Designing a minibinder against a bacterial glutaredoxin

A cysteine in a loop, the first of a Cys-x-x-Cys motif, marks the binding site on this bacterial glutaredoxin. Glutaredoxins are small redox proteins that use this motif for thiol–disulfide exchange.

Target sequence: MSKKVYVYALSTCVHCKNTKKFLEEEGIEYDHVDVDQLTGDEREKVVNEIKEYNPKLSFPTLVVDGEKVIVGLQKDEIKEACGK

Starting binder, 86 residues: GNGNPYGYEFVIEIIRENEEGTDWVVDFRPVDPKETKYSMVYLAFSLYEAERIAEEILEDYNLEIVEIEEDYERVIVKTIYARRRQ

Predicted structure:
């Protein structure tokens, strides 16, 4: 069973772009949201959602299978969480 | 020859993201691009909050400031050059 990763990102963030590229290279299925492209109540809702996982509100923030939070492009941790 | 004459290993930038001053970014990155785990961007909603985030980065990663550049009329309003303590 493949692990599913959700990535909170900013669209202009190089670190986030590198993270998406890494996930694609490893064959890890993922979805994402670019928070900087949201506005109004939707953006506020997503920002609050991120803060529950990662109070620092830093990007990228990855959530694996809705359970494990990985902050930043932590390649070894991501591979381990996703079954390498 | 002259490696890094300032002796810094990290850069923290505080960046104004919109004209209203309600969106700010703090960009934390290593000088060595291979140290990807230290590369992060933080979202803030005021200059005060962005500056607090920069202080927290310095504390969390046990960094000391080598140099600060400030220009509040630019898009990048503050750049902090830092290195690991001891």
């Amino acid at each position: 069973m493949s692990k599913k990763v959700y990535v909170y990102a900013l669209s202009t963030c190089v670190h986030c772009k590198n993270t998406k590229k890494f996930l694609e290279e490893e064959g890890i299925e993922y979805d994402h949201v670019d928070v900087d492209q949201l506005t109004g109540d939707e953006r506020e809702k997503v920002v609050n959602e991120i803060k529950e996982y990662n109070p620092k509100l830093s990007f990228p923030t990855l959530v694996v299978d809705g359970e494990k939070v990985i902050v930043g492009l932590q390649k070894d941790e991501i591979k381990e969480a996703c079954g390498k | 020859g002259n490696g890094n004459p300032y002796g810094y290993e990290f850069v923290i930038e505080i960046i104004r993201e919109n004209e209203e001053g309600t969106d700010w970014v703090v960009d934390f990155r290593p000088v060595d691009p291979k140290e990807t785990k230290y590369s992060m961007v933080y979202l803030a909603f005021s200059l005060y909050e962005a500056e607090r985030i920069a202080e927290e980065i310095l504390e969390d990663y046990n960094l000391e400031i080598v140099e600060i550049e400030e220009d509040y009329e630019r898009v990048i309003v503050k750049t902090i050059y830092a290195r690991r303590r001891q």

Every structure and outcome here comes from computation, and none has been measured.

In the starting model, the binder's third strand runs along target L57, S58 and F59, near the motif cysteine, C13. Target H15, R43 and K56 lie around this stretch. Each round mutates the binder and compares it with the reference, the best design so far, which is initially the starting sequence.

1. What does V41K, in the third strand, do? Result: It ranks worse and is dropped. Like valine, lysine touches target L10 and C13 and keeps a backbone hydrogen bond to target F59. Since these contacts survive, the likely cost is placing a charge against a nonpolar patch.

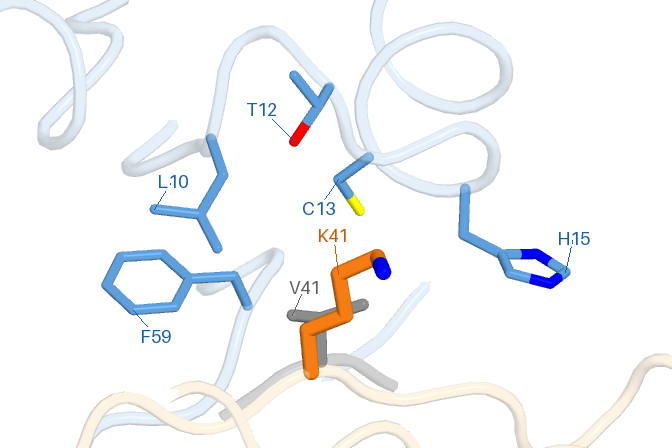
V41K near target L10, C13 and F59, with the old side chain gray, the new one orange and target residues blue. Only one of the repeated predictions is pictured each time, with dashes for its possible hydrogen bonds; some don't hold up in repeat predictions, and the text doesn't count them.

2. How do D23T, in a loop, and Y42R, in the third strand, fare together? Result: Predicted affinity decreases sharply, and neither is kept. Threonine reduces a salt bridge with target R43 to a hydrogen bond. Arginine retains tyrosine's contact with target S58 and hydrogen-bonds to the backbone of target K56, but brings its positive charge close to that lysine. Either mutation could be responsible.

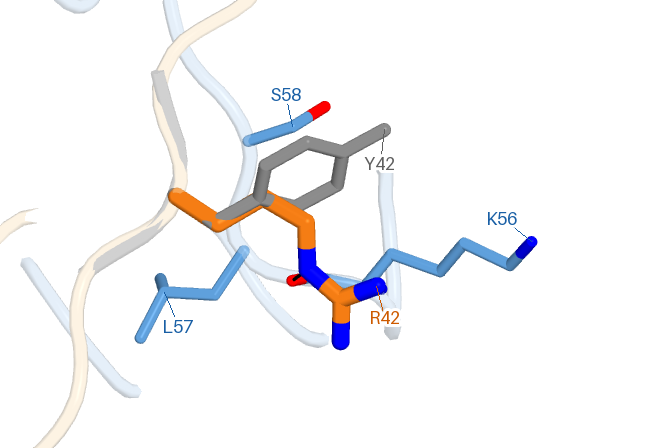
Y42R beside target K56, L57 and S58.

3. What follows from D60E, in the first helix? Result: It is predicted to be neutral, so the reference stands. Both acids form a salt bridge with target K56, whose flexible side chain can probably accommodate either length. Binder T36 gains a hydrogen bond to the backbone of target L73, without evident benefit.

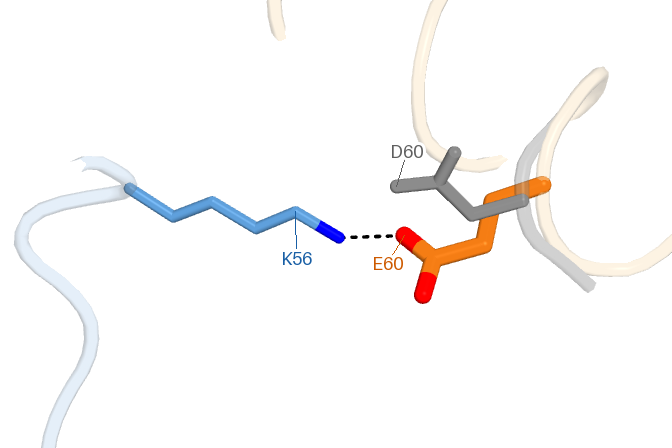
D60E with target K56.

4. What is the effect of L43E, in the third strand? Result: The design ranks far worse and is discarded. Leucine rests against target L57 and also forms a backbone hydrogen bond with it. With glutamate, the binder cannot be placed reliably, so its new contacts are unknown. Plausibly, a carboxylate is too costly to bury on this hydrophobic surface.

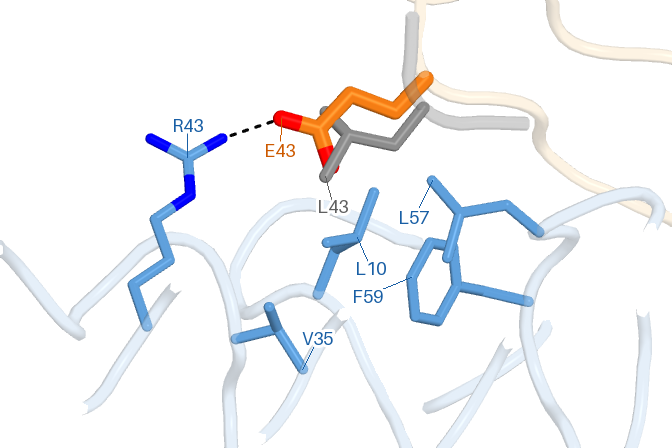
L43E among target L10, V35, R43, L57 and F59.

5. How does F45I, in the loop after that strand, compare? Result: It comes out behind in the prediction and is not kept. Phenylalanine reaches target V47 and L57, whereas the shorter, branched isoleucine makes no consistent contact. Binder L43 trades its hold on target L57 for target L10 and F59, and binder D23 loses its salt bridge. The ring may help hold this end of the interface in position.

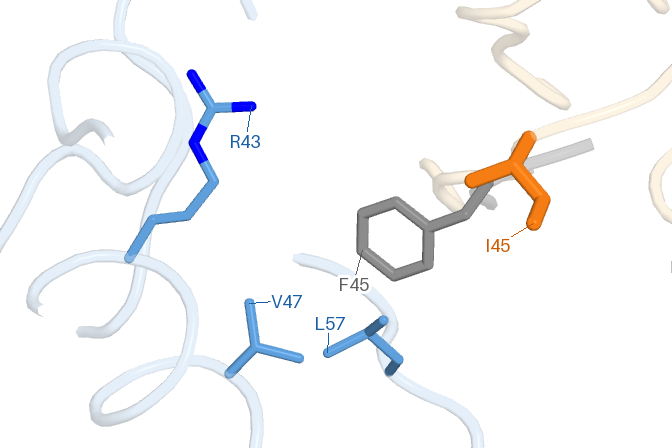
F45I near target R43, V47 and L57.

6. What happens with E56R, in the first helix? Result: It is expected to hurt, and the reference stays. Glutamate forms a salt bridge with target K56, while arginine only grazes that residue. Reversing the charge removes an attraction, which probably explains the loss.

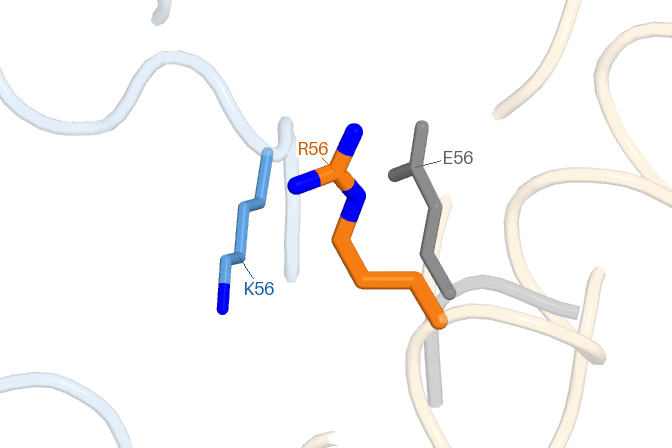
E56R with target K56.

7. What about D27N, in the second strand, combined with F45I? Result: The pair ranks far worse, and both are dropped. Isoleucine again loses the ring's contacts with target V47 and L57. Asparagine preserves aspartate's hydrogen bond to target H15. The deficit exceeds that of F45I alone, suggesting that the acid's charge matters, although D27N is not tested by itself.

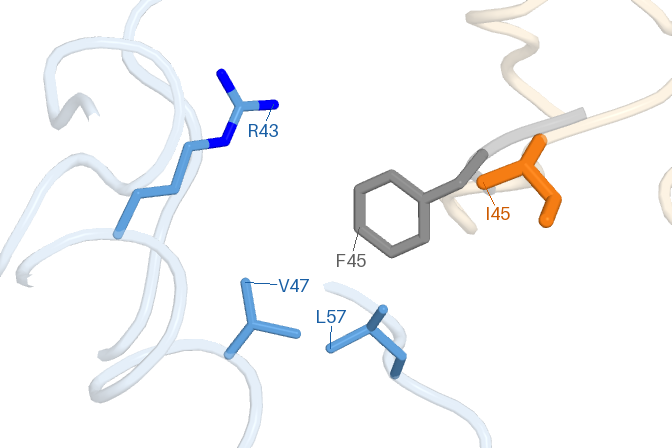
F45I, as paired with D27N, near target R43, V47 and L57.

8. How does Y42L, in the third strand, fare alone? Result: Predicted affinity decreases, so tyrosine stays. Leucine keeps the contact with target S58 and also touches target K56, while binder E17 ends up near the like-charged target D36. That repulsion also appears with arginine in round 2, so the aromatic ring may help set the binder's orientation.

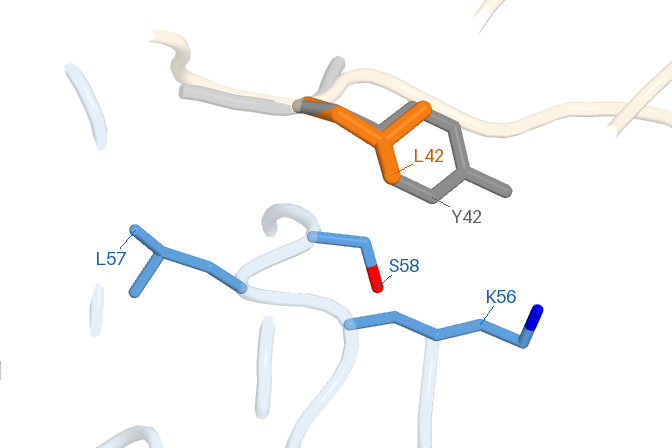
Y42L beside target K56, L57 and S58.

9. What does S39A, in the loop before the third strand, do? Result: It ranks better and becomes the reference. Both side chains lie against target H15, and alanine may suit that ring because it has no hydroxyl to desolvate. Binder T36 gains the hydrogen bond to the backbone of target L73, but that bond also appears in rounds without improvement and is a weak explanation.

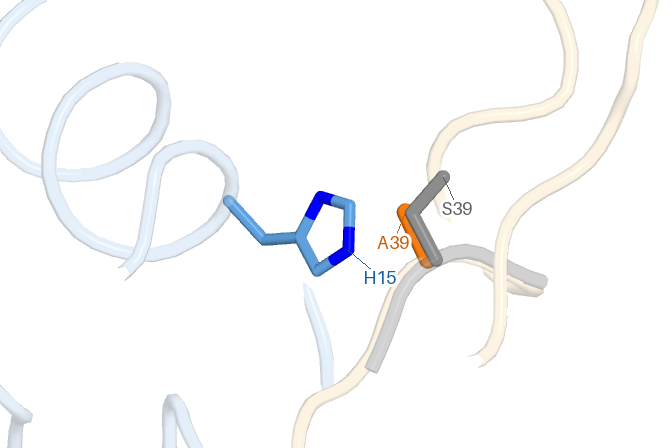
S39A against target H15.

10. How does Y42L behave with A39 in place? Result: It comes out far behind in the prediction and is dropped. Here tyrosine and leucine both touch target K56 and S58. With leucine, however, binder E17 again approaches target D36, binder T36 loses its bond to target L73, and binder M40 leaves target G72. The ring's value seems to extend beyond its immediate neighbors.

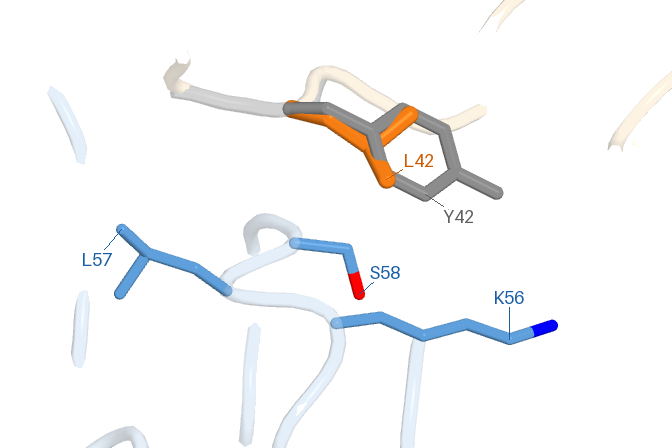
Y42L in the A39 design, beside target K56, L57 and S58.

11. What is the effect of V41L, in the third strand? Result: The ranking is about the same, and valine remains. Leucine makes the same contacts with target L10 and C13 and the same backbone bond to target F59. The patch apparently accepts a larger nonpolar group without rewarding it.

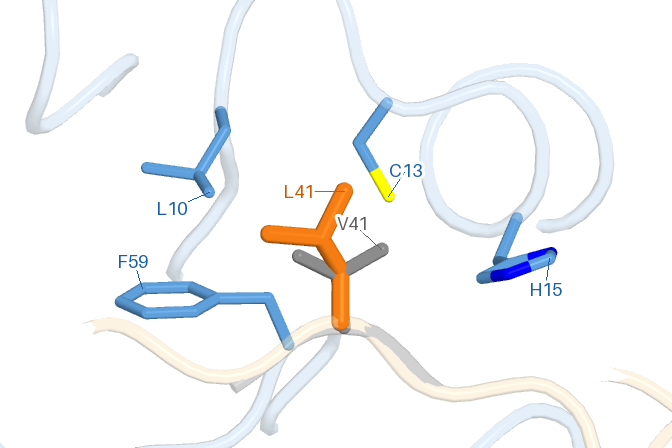
V41L near target L10, C13, H15 and F59.

12. What follows from F28L, in the second strand? Result: Predicted affinity increases, and this design becomes the reference. Either residue hydrogen-bonds to target H15 through its backbone, with no side-chain contact to the target. The contacts do not explain the gain, which might arise from packing within the binder.

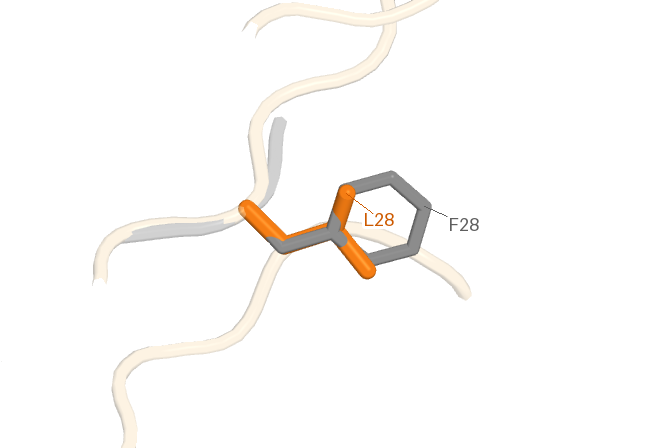
F28L, with no target residue close enough to be drawn.

13. What happens when A39S restores the original loop residue? Result: It is predicted to be deleterious, so alanine stays. Serine still touches target H15. Binder F45 regains contact with target V47, but binder M40 loses target G72. This mirrors round 9 and supports a preference for alanine over its polar counterpart.

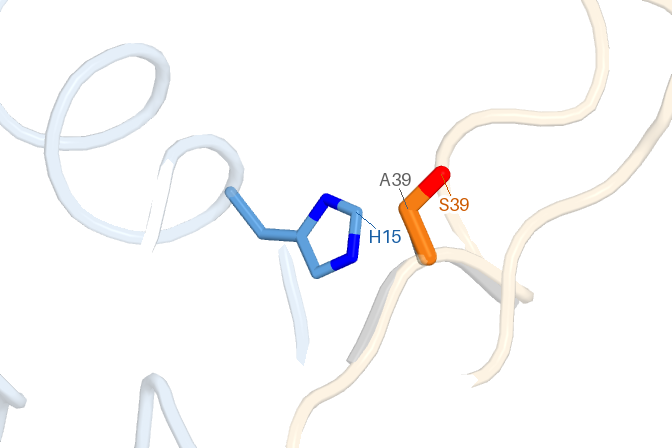
A39S against target H15.

14. How does K37E, in the same loop, compare? Result: The prediction is essentially unchanged, and the mutation is not adopted. Lysine lies against target Q74, while glutamate only brushes target L73 and Q74. Neither forms a salt bridge, which may be why charge matters little here.

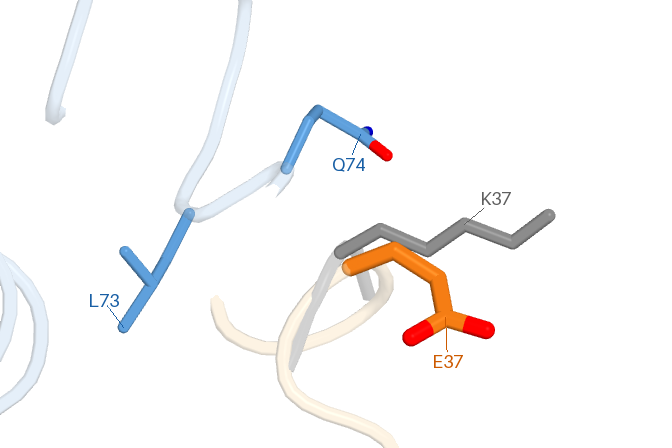
K37E near target L73 and Q74.

15. What does V41I, in the third strand, do? Result: It comes out level with the reference, which stands. Isoleucine keeps valine's contacts with target L10 and C13 and its backbone bond to target F59, and adds side-chain contact with F59. As with leucine, extra nonpolar bulk brings no predicted benefit.

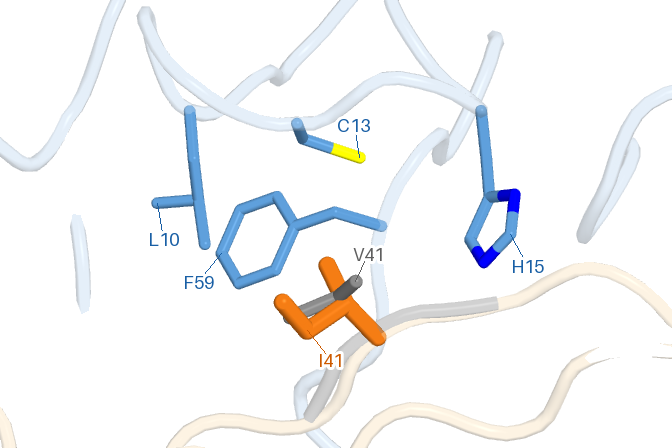
V41I near target L10, C13, H15 and F59.

16. How do the loop mutation D23W and the strand mutation V41A fare together? Result: The pair ranks better, and both enter the reference. Tryptophan gives up the salt bridge to target R43 and instead lies against that arginine and target D36, where a broad ring could offer a cation–π interaction. Alanine loses contact with target L10 and C13 but keeps the backbone bond to target F59. Binder D27 also settles against target H15. Neither mutation is tested alone, so the credit cannot be divided.

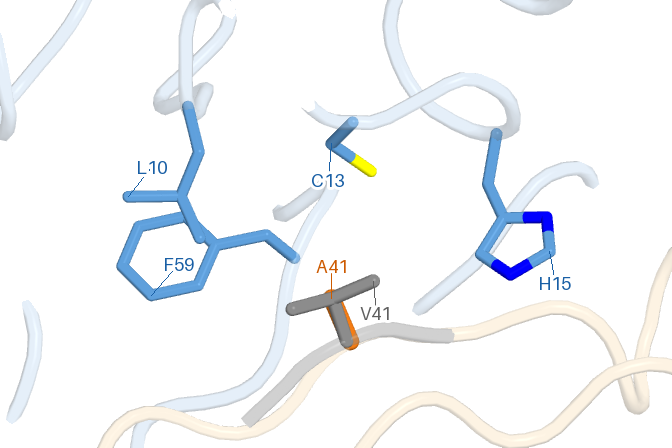
V41A, as paired with D23W, near target L10, C13, H15 and F59.

17. What is the effect of A39M, in the loop before the third strand? Result: It is expected to hurt and is dropped. Methionine touches target H15 as alanine does, but binder M40 loses target G72, as it does with serine in round 13. Being nonpolar seems insufficient here, and the longer side chain may displace the loop.

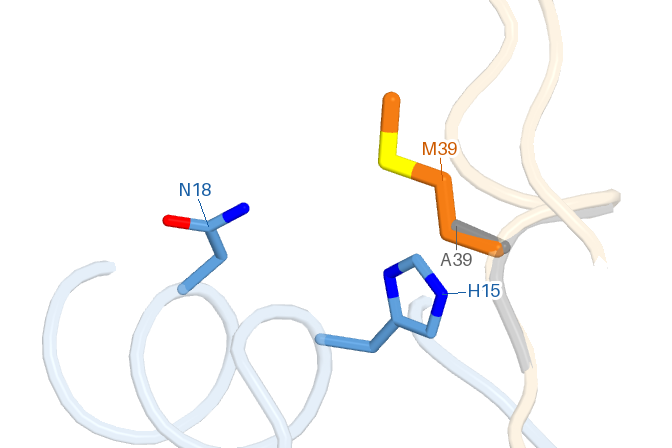
A39M near target H15 and N18.

The best design overall is that of round 16, carrying D23W, F28L, S39A and V41A. It ranks far better than the start, and its interface is predicted with confidence.

Final binder: GNGNPYGYEFVIEIIRENEEGTWWVVDLRPVDPKETKYAMAYLAFSLYEAERIAEEILEDYNLEIVEIEEDYERVIVKTIYARRRQ

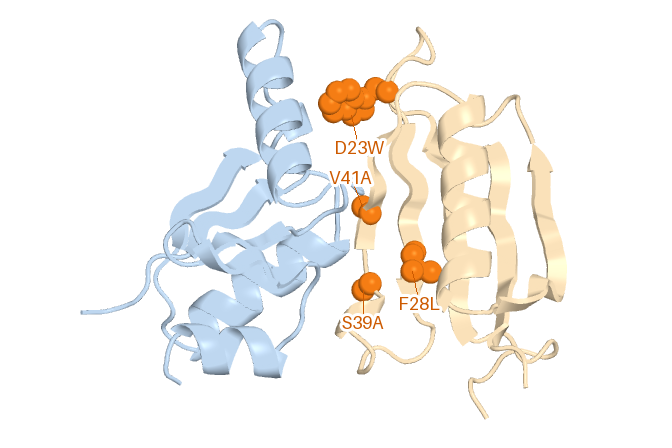
The final complex, with the target pale blue, the binder pale orange and side chains that differ from the start as orange spheres.

What does this target want from a binder? The predictions favor a strand whose backbone pairs with target F59 and L57, here through binder positions 41 and 43. Position 41 accepts valine, leucine or isoleucine about equally, and alanine at least when W23 is present. Beside it, the favored side chains are tyrosine at 42 against target S58, leucine at 43 against target L57 and F59, and phenylalanine at 45 against target L57.

Around target H15, the predictions favor a small nonpolar residue at binder position 39 and, more tentatively, aspartate at 27. Leucine is preferred to phenylalanine at binder 28, for reasons the interface does not reveal. Target K56 is best met with acids: glutamate at binder 56 and either acid at 60, the latter position supplying the salt bridge in the final model. Tryptophan at binder 23, against target D36 and R43, is supported only in combination with A41.

The predictions argue against lysine at binder 41, glutamate at 43, positive charge near target K56, aliphatic replacements for the rings at 42 and 45, and serine or methionine at 39.